Target, an outer membrane protein from Burkholderiales (possibly a single domain of it): MKKQWWMVAALAAAGSAAQAHELYAGVGLPGLVELGYAFPMARNWGVRAEFAGGLKADKNGEREGVNYLGEIRSNRVGLLADWFPFESGFRLVGGLTVNDIKANLRGVGAGTATINSKTVDMTGETFNVDVRFPSVTPYVGIGYGHHLRDTKGWGFHADLGVMVGSFNTKVETTLVDSGKVDQADIDAETQDLRDSLNSHSILPSLSLGVTYTY

Starting design, a 93-residue minibinder: SVSEETSAFLEEARKDADDDGDDLKGYVFLQEFFADVMEDVLDDIDDDIDDADDDDDDVGEFLRSVKNTLEALLPIYLQLMYHFNKALKKANQ

This is the structural model for those sequences.
Amino acid sequence: MKKQWWMVAALAAAGSAAQAHELYAGVGLPGLVELGYAFPMARNWGVRAEFAGGLKADKNGEREGVNYLGEIRSNRVGLLADWFPFESGFRLVGGLTVNDIKANLRGVGAGTATINSKTVDMTGETFNVDVRFPSVTPYVGIGYGHHLRDTKGWGFHADLGVMVGSFNTKVETTLVDSGKVDQADIDAETQDLRDSLNSHSILPSLSLGVTYTY
Amino acid sequence: SVSEETSAFLEEARKDADDDGDDLKGYVFLQEFFADVMEDVLDDIDDDIDDADDDDDDVGEFLRSVKNTLEALLPIYLQLMYHFNKALKKANQ
């Protein structure tokens, strides 16, 4: 009896909120592909579950005399709430995102480079930088579309939001063991990178897509 | 091309970061790296469009829509990345 009641309560809760289901898909930045589900709770608000990701790529580059191989990854899952303050598709968005957003840069010595304002011969050495966005961040934003007008069929959505959090920077190098720099120089360079990236960082999210209500 | 508009913005952002005492240099580098990655993603989509247009017009049209959307969003996104964080750093000074 009690197990049957919780199953019935779960089905009733899902059923009571599930009358106007909306699936959506889109493209955006930094989450390349977006897929989600919008669930209206009332005339003027709803909730959404969203995946935004599929970006994993690498790129060679050069900066300040160092050749680097970089990798970037962007995936996230969001639990979002929409509020429609007007009689339109305009909405305010708030919620949380669980993130896998990072960049890794591997510097490969091809000559001289600058470490903590000192010129260093990087030939044969490596200098790796790992930059990560926090695993959980608040999301706030605005958008248009999803639900309102309760018309079955196709629609569109557009979203502009921000994830608020500071990047975390980690540095690994062979230069200390080789004697070309000391650990204090690496610590200073790491702090310079953190100062450039960390305070009050905002990672925007921008997307466009289509909705299907059934 | 997205490349020309993006390159012009990144050059302006680099100059602005240098003028502001290097507080945003790491962030501008991350923007430049992200833009380079996205240009490669767009080139890969172009290759997929060429393959699809030979055999399946519906897939080619879909991929072209995706590419056009990303090309429109990328320069706007890079401006948002820079200007939002620049404004927040100024407000905290």

The site was a largely hydrophobic face of the target's strands. Binder helix 2 lay across target L29, I72 and L105, with salt bridges to K59 and R63, while helix 3 ran over target V27, L29, I202, P204, L206 and L208. The start of helix 2 and the loop before it met target S196. All structures and binding outcomes here came from a prediction model, not from measurement.

Step 1 made F29M in helix 2, where the phenylalanine had rested against target R63, Y68 and L105. The variant ranked level with the starting design and was not kept. The methionine found no stable contact, which suggested that the ring's packing contributed little.

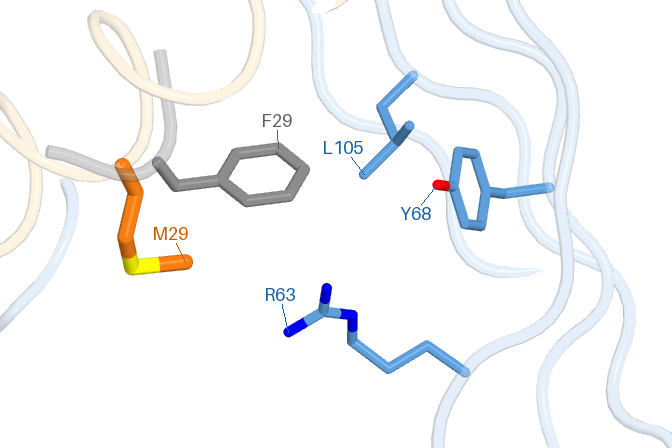
F29M near target R63, Y68 and L105, with the old side chain in gray, the new one in orange and target residues in blue. Only one of the repeated predictions is pictured each time, with dashes for its possible hydrogen bonds; only those that persist from model to model count as bonds in the text.

Step 2 combined L24Y/N85E. Loop residue L24 had only grazed target S196, while N85 in helix 3 had contacted target S201 and hydrogen-bonded to the I202 backbone. Predicted binding was about the same, and both mutations were dropped. The tyrosine still only brushed S196, and the glutamate, lacking an amide donor, gave up the hydrogen bond and lay against target N198.

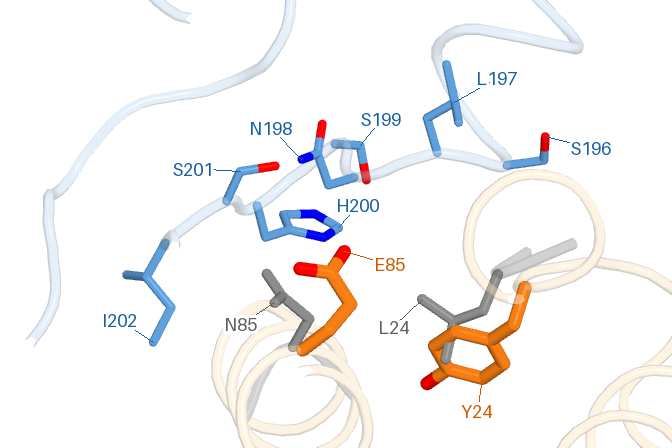
L24Y/N85E beside target residues S196 to I202.

Step 3 tried F34Y, at a helix 2 residue that had packed against target L29 and I72. The ranking did not move appreciably. The tyrosine shifted onto target P30 and hydrogen-bonded to its backbone, a gain perhaps cancelled by lost hydrophobic packing.

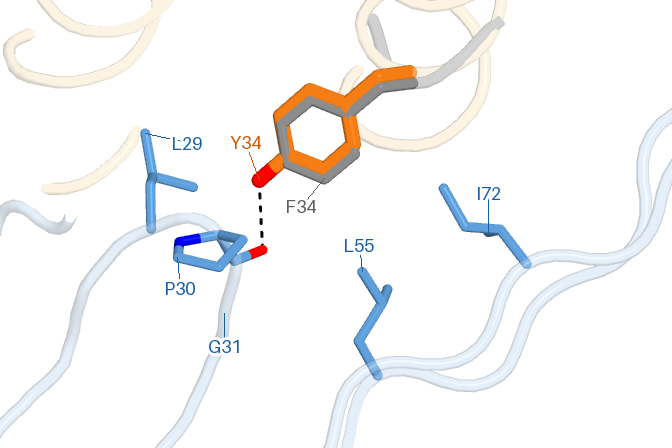
F34Y with target L29, P30, L55 and I72.

Step 4 made L24M, replacing the loop leucine that skimmed target S196. This design was predicted to bind better and became the current lead. The methionine hardly touched S196 either, so its own contacts did not explain the gain. Nearby, binder Y27 exchanged its hydrogen bond to the target I202 backbone for one to S201, and binder M81 reached target L203. The mutation may have acted indirectly, by changing how the loop and helix 2 settled.

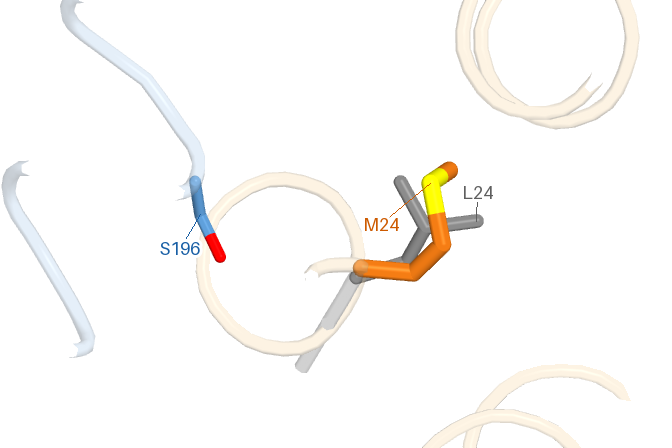
L24M next to target S196.

Step 5 introduced F84M in helix 3, where the ring had covered target V162 and I202. It ranked alongside the current lead, which stayed in place. Methionine kept both partners, so a flexible hydrophobic chain seemed to serve this patch as well as a ring.

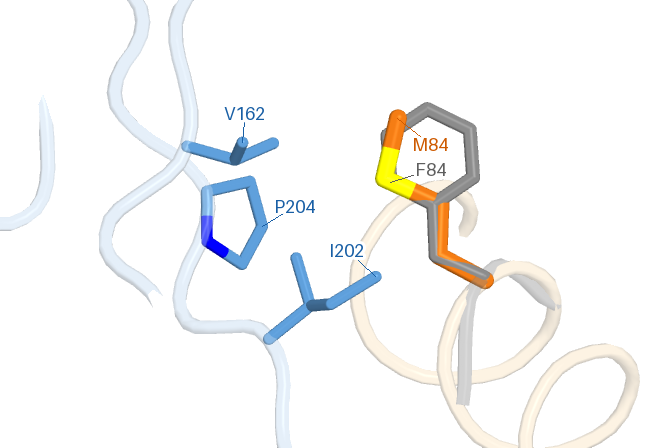
F84M with target V162, I202 and P204.

In step 6, Y27F removed a hydroxyl from helix 2. The tyrosine had packed against target S196, L197 and S201, hydrogen-bonding to S201 and the S196 backbone. No real change in binding was predicted. Phenylalanine preserved the packing without the hydrogen bonds, implying that those bonds were worth little on balance.

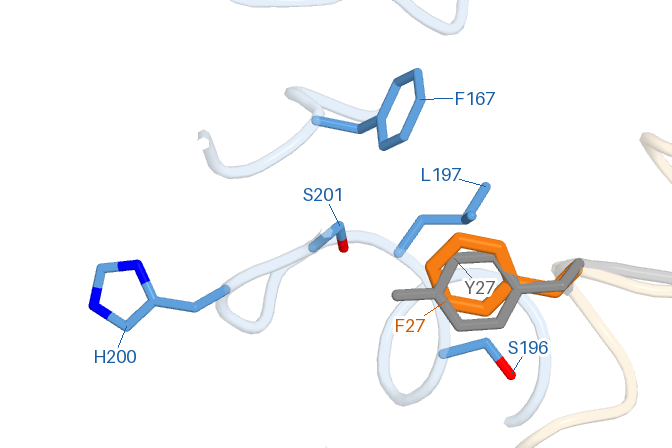
Y27F among target F167, S196, L197, H200 and S201.

Step 7 was I76V, shortening a helix 3 side chain that leaned on target L206. The variant tied with the current lead. Valine still reached L206, so the extra carbon was apparently dispensable.

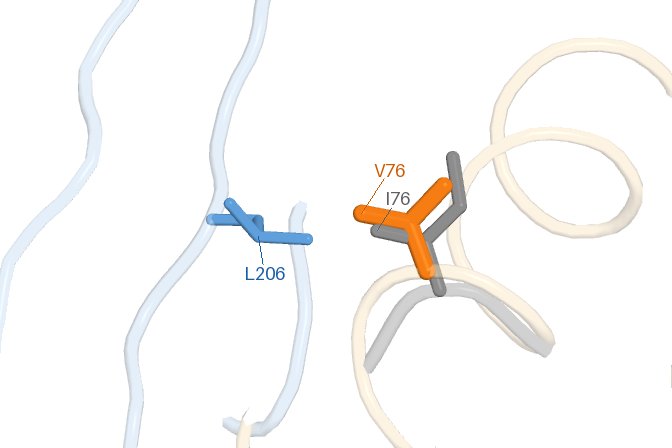
I76V opposite target L206.

Step 8 made D23S in the loop, where the aspartate had touched target S196 and formed a backbone hydrogen bond with it. The design ranked neither higher nor lower. Serine lost the packing but kept the hydrogen bond, as might be expected of an interaction that used the backbone.

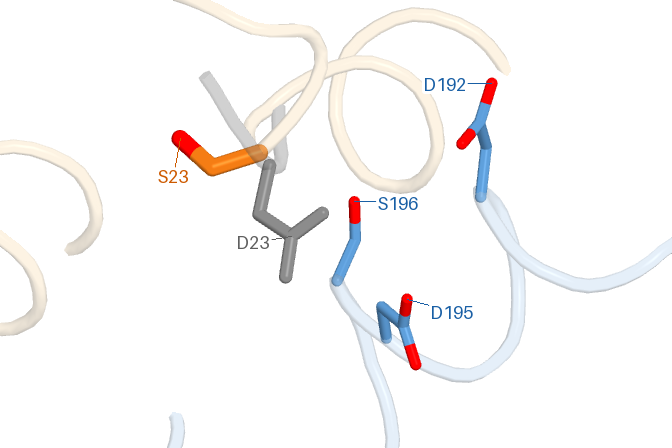
D23S near target D192, D195 and S196.

Step 9 paired F33Y/F34H in helix 2. F33 had spread over target Y68, G70, E71, I72, A103 and L105, and F34 over L29 and I72. Together they left predicted binding roughly unchanged. The tyrosine hydrogen-bonded to the backbone of target G70 and E71 but left Y68, I72 and L105, while the histidine swapped target L29 for P30. New polar bonds may merely have replaced hydrophobic contact, though the two effects could not be separated.

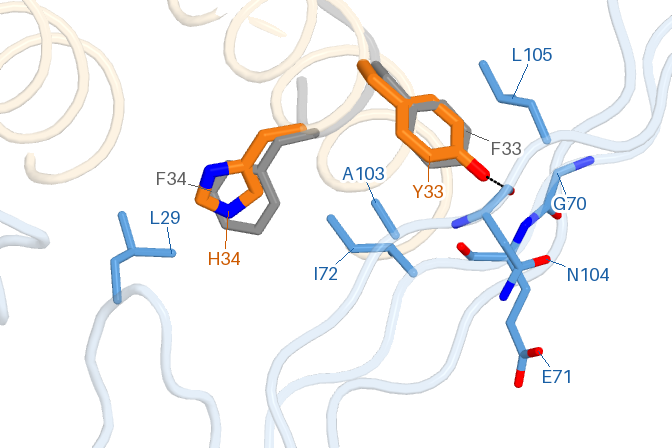
F33Y/F34H with target L29, G70 to I72 and A103 to L105.

Step 10 tested L70M at a helix 3 leucine nestled against target V27, L29 and L32. Its rank was much the same as the current lead's. Methionine retained only L32, and the contacts did not explain why that loss cost so little.

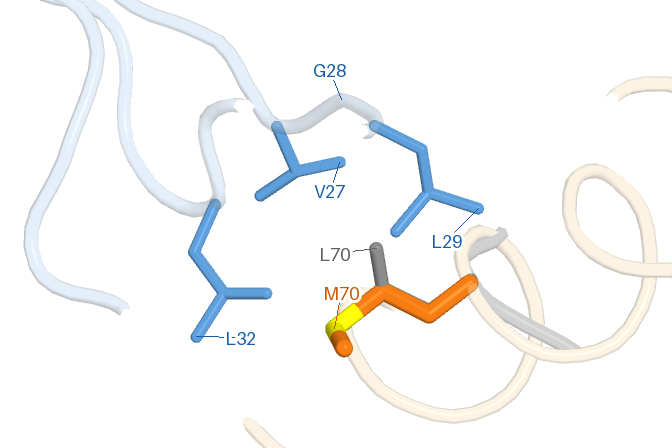
L70M beside target V27, G28, L29 and L32.

Step 11 made Y77M in helix 3. The tyrosine had lain on target L29, P30, P204 and L206 and hydrogen-bonded to the P204 backbone. The variant was predicted to bind about as well as the current lead. Methionine held only L29 and P204, with no hydrogen bond, but binder F34 gained target L55 and binder M81 gained target F167, possibly making up the difference.

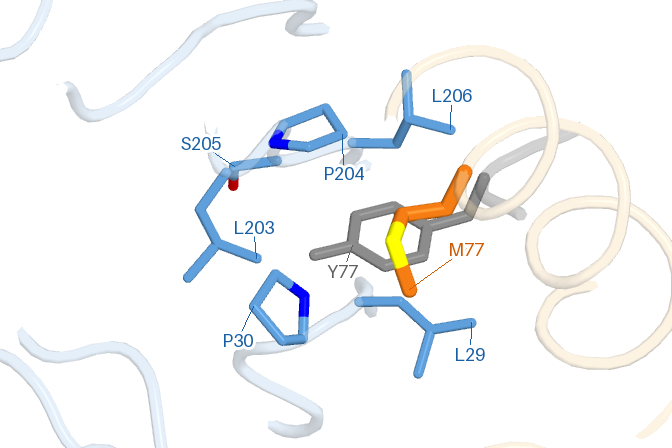
Y77M with target L29, P30 and L203 to L206.

Step 12 combined F34Y/I45Y in helix 2. F34 had contacted target L29 and I72, whereas I45 had no lasting partner on the target. The pair made no clear difference to the ranking. Y34 again hydrogen-bonded to the target P30 backbone, this time keeping I72, and Y45 stayed clear of the interface. As in step 3, the added bond seemed to offer no net benefit.

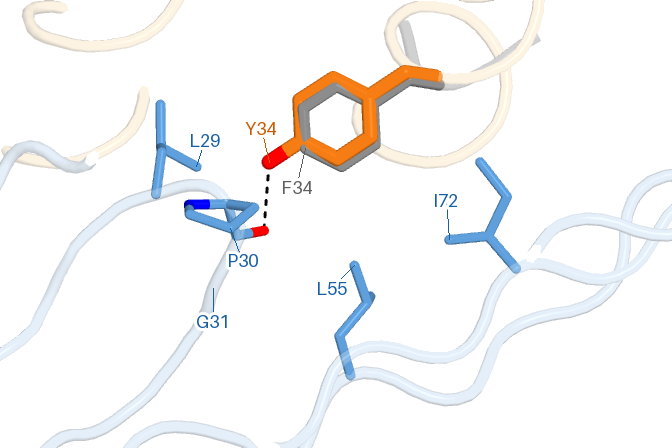
F34Y against target L29, P30, L55 and I72.

Step 13 brought in F29I/F34W. In the current lead, F29 touched only target L105, and F34 sat on target L29 and I72. Predicted binding held steady. The isoleucine left L105 and just grazed target L193, while the tryptophan added target P30 to the existing contacts. The site evidently had room for a larger ring, but the pair showed no advantage from it.

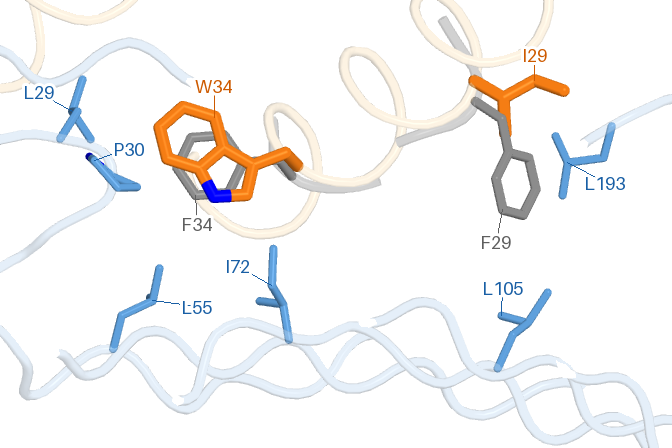
F29I/F34W with target L29, P30, I72, L105 and L193.

Step 14 was D48Q, at a helix 2 position with no consistent target contact. It ranked on a par with the current lead. Glutamine made no stable contact either, so removing this charge probably went unfelt at the interface.

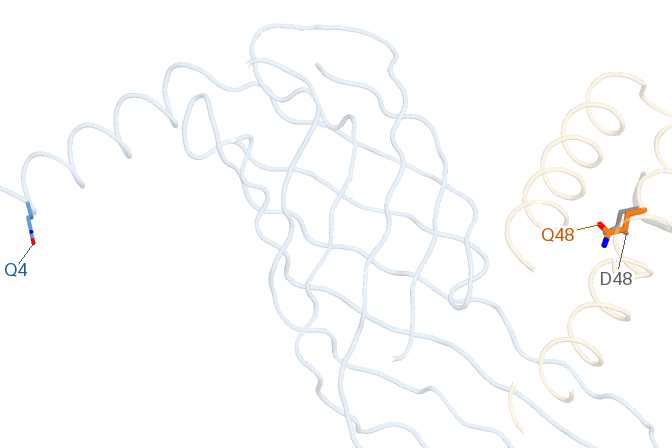
D48Q shown with target Q4.

Step 15 made Y27L, replacing the tyrosine that packed against target S196, L197 and S201 and hydrogen-bonded to S196 and S201. The prediction was for similar binding, so the current lead stood. Leucine moved to target H200, as did binder M24 and N85, while binder L80 lost target P204 and L206. This end of the interface seemed able to rearrange around a nonaromatic residue.

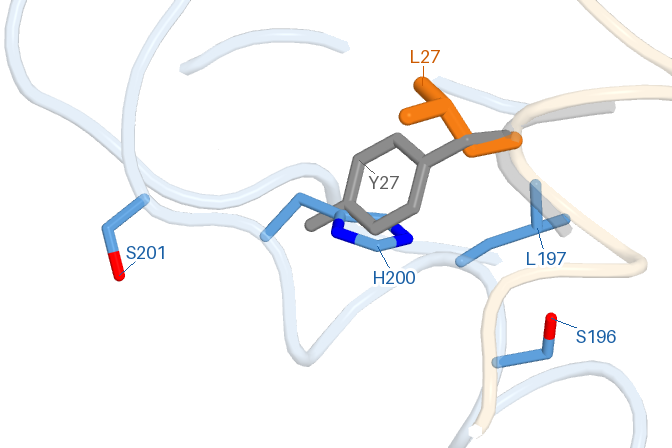
Y27L near target S196, L197, H200 and S201.

Step 16 changed Y77W/M81F, one turn apart in helix 3. Y77 had covered target L29, P30, P204 and L206, with a hydrogen bond to the P204 backbone, and M81 had touched target L203 and P204. The design ranked higher and became the current lead. Tryptophan exchanged P30 for L203 and kept the hydrogen bond, which its indole NH can donate, while phenylalanine added target F167. In helix 2, F33, V37 and M38 gained target N104, A57 and L55, respectively. The larger rings probably covered the hydrophobic patch more fully, although neither mutation was tested alone.

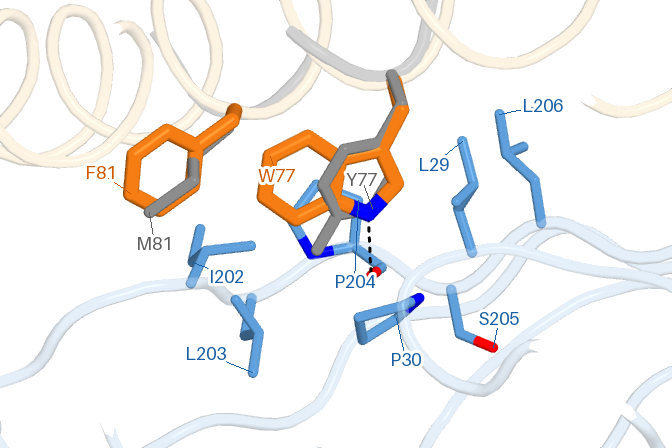
Y77W/M81F with target L29, P30 and I202 to L206.

The best design overall carried L24M/Y77W/M81F. It ranked far higher than the start, and its interface was predicted with confidence.

Final sequence: SVSEETSAFLEEARKDADDDGDDMKGYVFLQEFFADVMEDVLDDIDDDIDDADDDDDDVGEFLRSVKNTLEALLPIWLQLFYHFNKALKKANQ

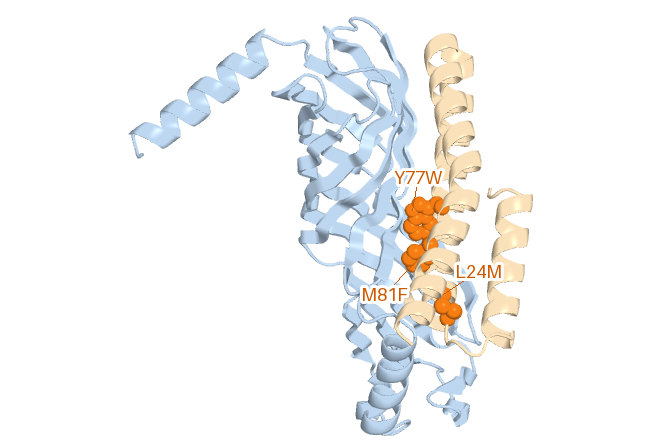
The final complex, with the target in pale blue, the binder in pale orange and the side chains that differ from the start as orange spheres.

For this target, the predictions favored broad hydrophobic coverage from both binder helices. In helix 3, they preferred tryptophan at 77 together with phenylalanine at 81, over target L29, F167, L203, P204 and L206, with a hydrogen bond to the P204 backbone. Binder L70, L73, I76, L80 and F84 extended that surface, and other hydrophobic residues served equally at 70, 76 and 84. In helix 2, rings at 33 and 34 lay around target I72, with V37 and M38 alongside and acidic E32 and D40 facing target R63 and K59. Methionine was favored over leucine at binder position 24, for reasons the contacts left open, while positions 23, 27 and 29 tolerated substitution.

No variant ranked clearly lower, so the things to avoid were unproductive rather than demonstrably harmful. The predictions did not reward adding polar groups to the rings at 33 and 34, swapping in methionine at 29, 70, 77 or 84, or changing positions such as 45 and 48 that made no steady contact with the target.